User: What surface of this actinomycete N-acetyltransferase does the minibinder cover?

Target: MTFDFIEKRPGPGDQVIWFPFAENNDFSPSWWDYRSIDGVKSYTLLEVHQGEVEVARIELDPGVVIDHYLGTPALGNTALEIELIEVAESHRRRGIGTKIIRALASRYPKRRLLAFSEEADDFWASLGWTRHDHPEGPQLNRPLFIQPAAGV

Starting binder: MKRPRAIYEDSNGRDYVIEARDPDEFREKYHDLIDEILEELDDLSDDDLSDLVDYLRDELRLFRKNWRDFLRR

The predicted pose of the binder on its target:
Amino acid sequence: MTFDFIEKRPGPGDQVIWFPFAENNDFSPSWWDYRSIDGVKSYTLLEVHQGEVEVARIELDPGVVIDHYLGTPALGNTALEIELIEVAESHRRRGIGTKIIRALASRYPKRRLLAFSEEADDFWASLGWTRHDHPEGPQLNRPLFIQPAAGV
Amino acid sequence: MKRPRAIYEDSNGRDYVIEARDPDEFREKYHDLIDEILEELDDLSDDDLSDLVDYLRDELRLFRKNWRDFLRR
């Protein structure tokens, strides 16, 4: 199974804000809307394709801070947050989310992927990622899941 | 239940307000607001527009999270 990751970038006519993703009924409009071009965060926005079909959307944040969570390793500049990931509605429940995350990890082999779980603890745990809780507990703060270190 | 009310004050003290019952209504109002600004408010600075978009996007993400927790199971 092969996925193509297409990085979305503002075009020459975009100023201040842009709309990175085309309208697509398979994706939540509330997640994929306007983005600032020169905002304080330097996000990476990816379309994920299987053949000619858009099967997922991903937003990555390389500037994530995690040292306020319990027991986290010191990742420095290797930390890479999956801030948003959505599998196209018509492709859900086919296990492609797991395969997309594994392909994403292969794309960034020198990074340590992580995510704050939003009602998806079992999914992140199923990847073998390590859970870290916020000191105030999971009722108030999403648990953090971190990809295992390479070669351990 | 929480009903989000996002309020952004620009550098000139002008308020931009969105209140919605669900995340889809929030997004629709957010789109309409940004479209209106792009067409009518020529004096909004580039920094304020960028900050407003970042703020409203973060508020929508939080509303979507809280909405799913509320309706979950």

Expert: It covers target loops bearing V16, I17 and D33 to S36, a short helix from P29 to W31, and acidic strand residues E59 and E83. All structures and outcomes here are computed, not measured.

User: Is binding lost with the binder replacement D46Y?

Expert: Yes, predicted binding declines. D46, in binder helix 2, rests against target V16. An aromatic ring may be too bulky there, but the mutant has no reliable pose to confirm that.

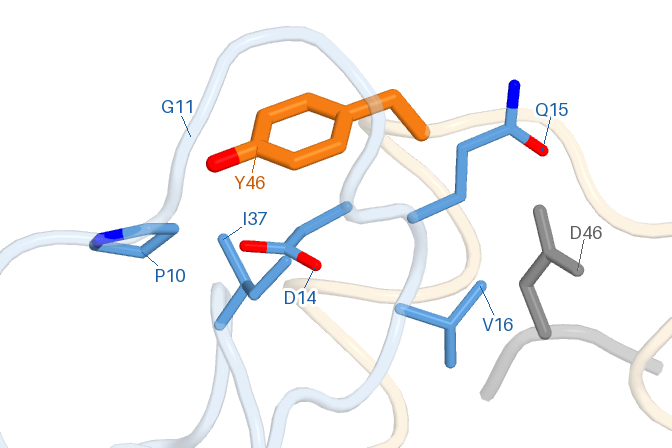
D46Y overlaid on the parent pose near target V16, with the old side chain gray, the new one orange and target residues blue. Only one of the repeated predictions is pictured each time, with dashes for its possible hydrogen bonds; a bond that most other predictions lack is treated as absent in the text.

User: Is V53Y worth pursuing?

Expert: No, it is predicted to bind worse. Binder V53, also in helix 2, nestles among target I17, Y34 and R35. The mutant cannot be placed confidently, and tyrosine plausibly overfills that space.

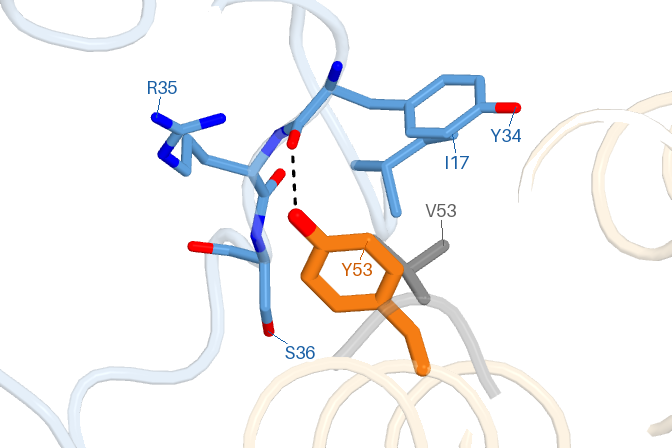
V53Y beside target I17, Y34, R35 and S36.

User: Does S50Y improve recognition of the target?

Expert: No, modelled recognition worsens. S50, in helix 2, only grazes target V16, S36 and G39. The mutant's pose is uncertain, but light contact evidently need not mean room for a ring.

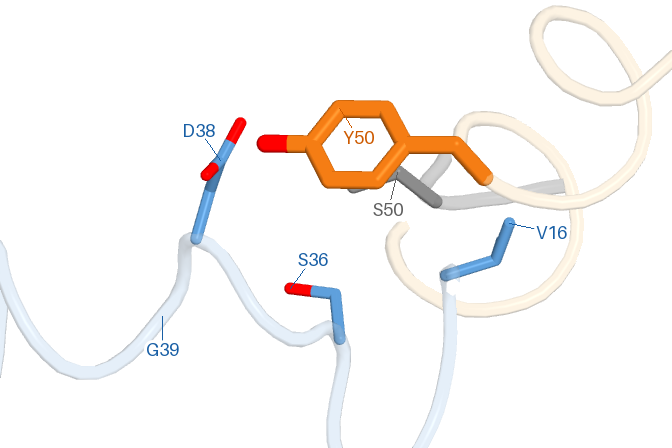
S50Y beside target V16, S36, D38 and G39.

User: What would you expect from R61H?

Expert: Expect weaker binding. Binder R61, in helix 2, lies against target E83 and forms a salt bridge with it. Histidine is shorter and mostly neutral, so it probably cannot keep that pairing, though no dependable pose emerges.

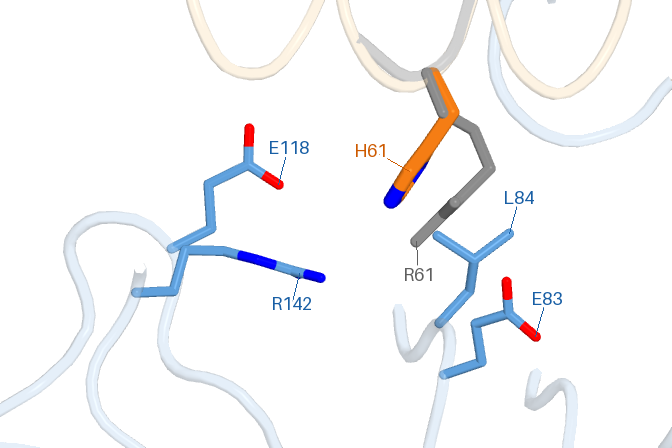
R61H overlaid on the parent pose near target E83, L84 and E118.

User: Is binding lost with S50D?

Expert: Yes, computed binding drops, again without a trustworthy pose. Replacing the small serine with aspartate puts negative charge near target D38, which may repel it.

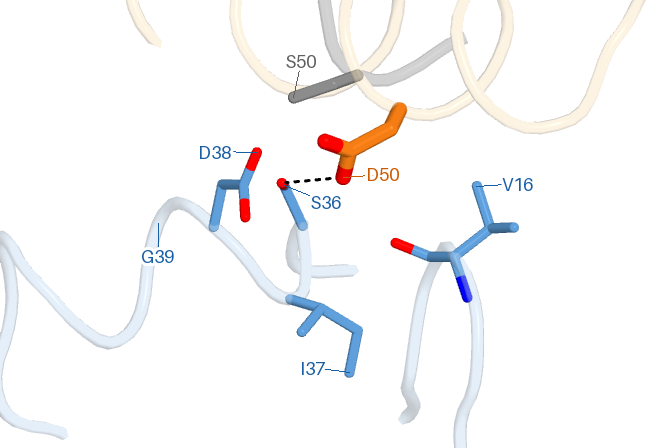
S50D beside target V16, S36 and D38.

User: Is the V53L mutant worth pursuing?

Expert: No, its predicted binding is weaker and its placement unresolved. Leucine is hydrophobic like valine, but longer and differently branched. Taken with tyrosine, it suggests that the space by target I17, Y34 and R35 suits a compact side chain.

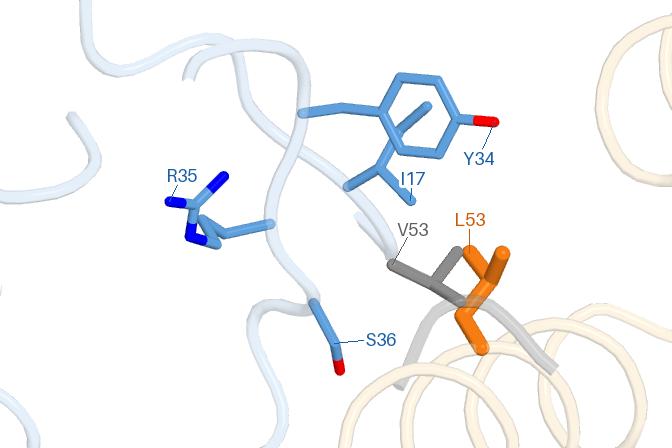
V53L beside target I17, Y34 and R35.

User: Does D54S improve recognition?

Expert: No, modelled recognition is about the same. Aspartate and serine at this helix 2 position both hydrogen-bond to target S36, so the charge appears dispensable. The parent sequence keeps D54.

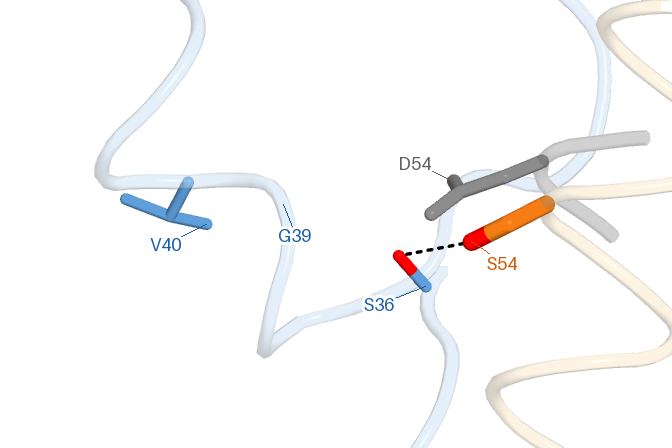
D54S beside target S36, G39 and V40.

User: What should I expect from R57H?

Expert: Expect roughly unchanged binding. Binder R57, in helix 2, forms a salt bridge with target E59 while lying against the like-charged target R35. Histidine still touches R35 and hydrogen-bonds to target D33 instead. The pose shifts, and binder R61 gives up packing on target E83, meets W31, nears R35 and takes over the E59 bridge. These exchanges may cancel out, and R57 stays.

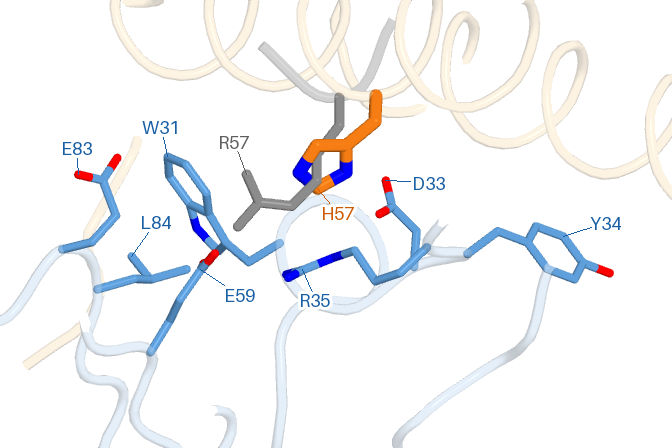
R57H beside target D33, R35 and E59.

User: Is binding lost with R57D?

Expert: Yes, predicted binding falls, and no convincing pose is found. Aspartate could attract target R35, but it also brings negative charge near target E59 and D33. Since histidine is tolerated, repulsion is a likelier cause than loss of arginine alone.

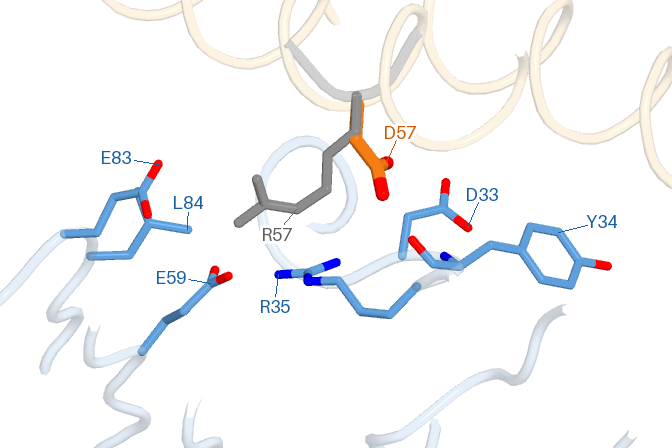
R57D overlaid on the parent pose near target D33, R35 and E59.

User: Is W67P worth pursuing?

Expert: Yes, it is predicted to bind better, and it enters the parent sequence. W67, in binder helix 3, has no consistent target contact, whereas proline packs against target L140. Binder R64 gains a salt bridge to target E118, binder N66 gains hydrogen bonds to target Y69 and N141, and binder D69 no longer sits near the like-charged target E119. Proline restricts the backbone and often suits the start of a helix, so it may reposition its neighbours.

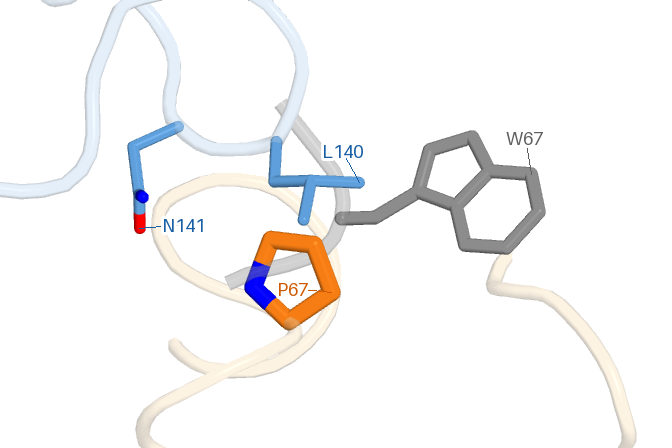
W67P near target L140 and N141, with the old binder overlaid on the new pose.

User: Does S50A improve recognition?

Expert: No, computed recognition is essentially unaffected, so serine stays. It now brushes target V16, S36 and D38, and alanine just reaches V16 and S36. Given the tyrosine and aspartate results, being small and uncharged seems to matter more than the hydroxyl.

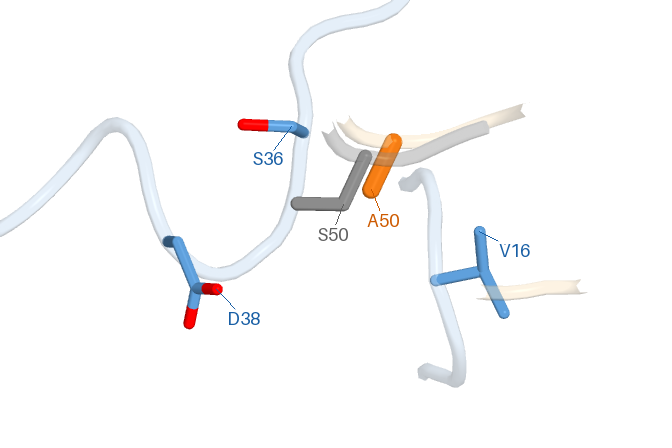
S50A beside target V16, S36 and D38.

User: What would you expect from K65L?

Expert: Expect much weaker binding. In the current parent sequence, K65 at the end of helix 2 forms salt bridges with target E81 and E83, lies against F116, and shares a backbone hydrogen bond with target R142. The mutant has no reliable pose. Leucine could offer packing, but probably leaves both glutamates without their positive partner.

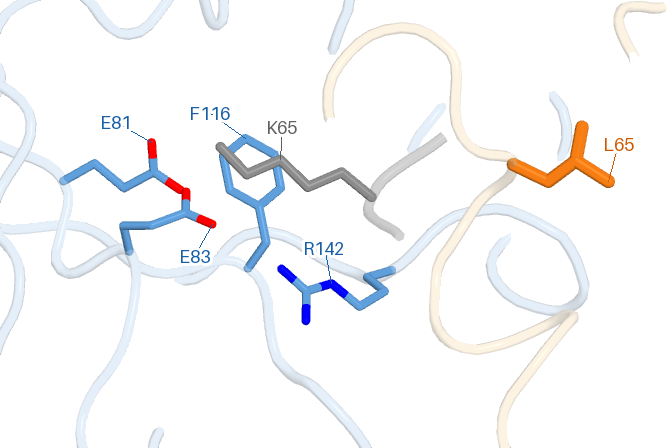
K65L overlaid on the parent pose near target E81, E83, F116 and R142.

User: Is binding lost with N66H?

Expert: No, predicted binding improves, and the replacement is carried forward. N66, in the binder loop before helix 3, hydrogen-bonds to target Y69 and N141. Histidine keeps the N141 bond and packs against both, as a polar ring can. Binder R64 also gains a hydrogen bond to the target E83 backbone and contact with L84. These gains apparently outweigh losing the Y69 bond, binder P67's contact with target L140, and binder R68's salt bridge to target E136.

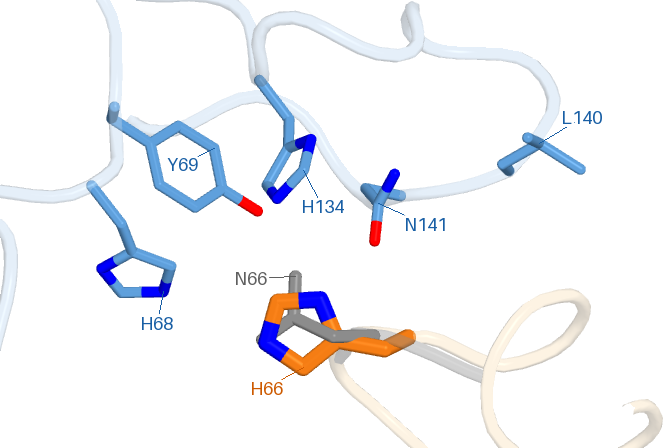
N66H beside target Y69, L140 and N141.

User: Is I34M worth pursuing?

Expert: Yes, modelled binding is stronger, and it joins the parent sequence. I34, in binder helix 1, touches target Y34. The longer, more flexible methionine spans target D33 and Y34, with a backbone hydrogen bond to Y34. Binder R27 gains a hydrogen bond to target S30, and binder H31 settles against target P29 and S30. Binder Y30 and D35 lose hydrogen bonds to target Y34, and binder L38 leaves target I17, so the benefit may come from reseating the helix.

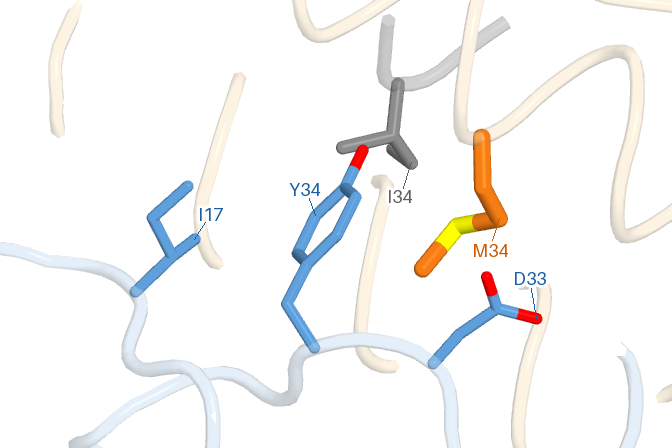
I34M beside target I17, D33 and Y34.

User: Does L38M improve recognition?

Expert: No, predicted recognition worsens. Binder L38, in helix 1, packs against target F19 and Y34. Methionine keeps Y34 but trades F19 for I17, suggesting that branched leucine fits the aromatic pair better.

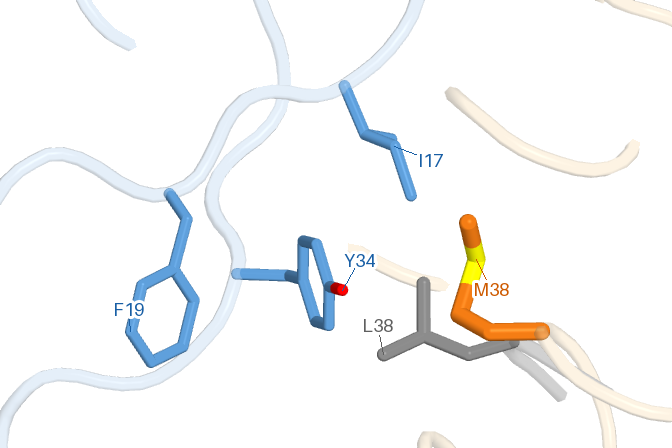
L38M beside target I17, F19 and Y34.

User: What should I expect from E28Q?

Expert: Expect far weaker binding. Neither side chain at this helix 1 position contacts the target consistently. Binder M34 loses its backbone hydrogen bond to target Y34, binder L38 swaps target F19 for I17, and binder R64 gains packing on target E118. These indirect changes do not clearly explain so large a drop.

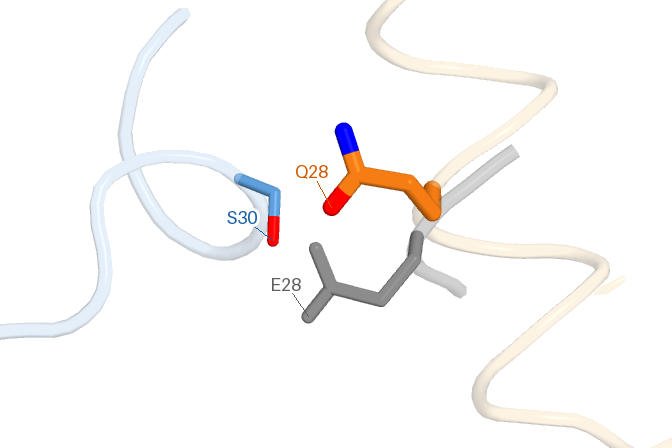
E28Q near target S30.

User: Which design comes out best?

Expert: The one combining I34M, N66H and W67P. It is predicted to bind far better than the start, with a confidently modelled interface.

Final binder: MKRPRAIYEDSNGRDYVIEARDPDEFREKYHDLMDEILEELDDLSDDDLSDLVDYLRDELRLFRKHPRDFLRR

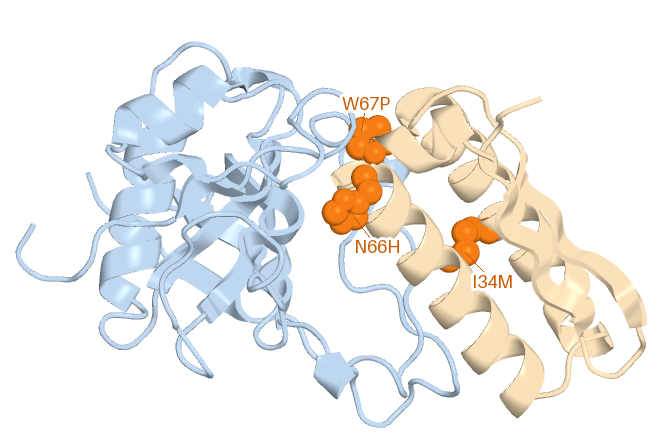
The final complex, with the target pale blue, the binder pale orange and the changed side chains as orange spheres.

User: What does this target want from a binder?

Expert: The predictions favor long, positive side chains facing its acidic patch: binder K65 at target E81 and E83, R61 at E83 and, though never varied, R64 at E83 and E118. Along the target's F19, Y34 and R35, they favor fitted hydrophobic residues: methionine at binder position 34, leucine at 38 and valine at 53. Histidine at binder 66, against target Y69 and N141, and proline at 67 suit the turn into helix 3.

Binder position 50 is best small and uncharged, 54 accepts aspartate or serine as a partner for target S36, and 57 accepts arginine or histidine. The predictions argue against tyrosine at binder 46 or 50, larger side chains at 53, aspartate at 50 or 57, and removing the charge at 61 or 65. They also favor keeping binder E28, despite its lack of a lasting target contact.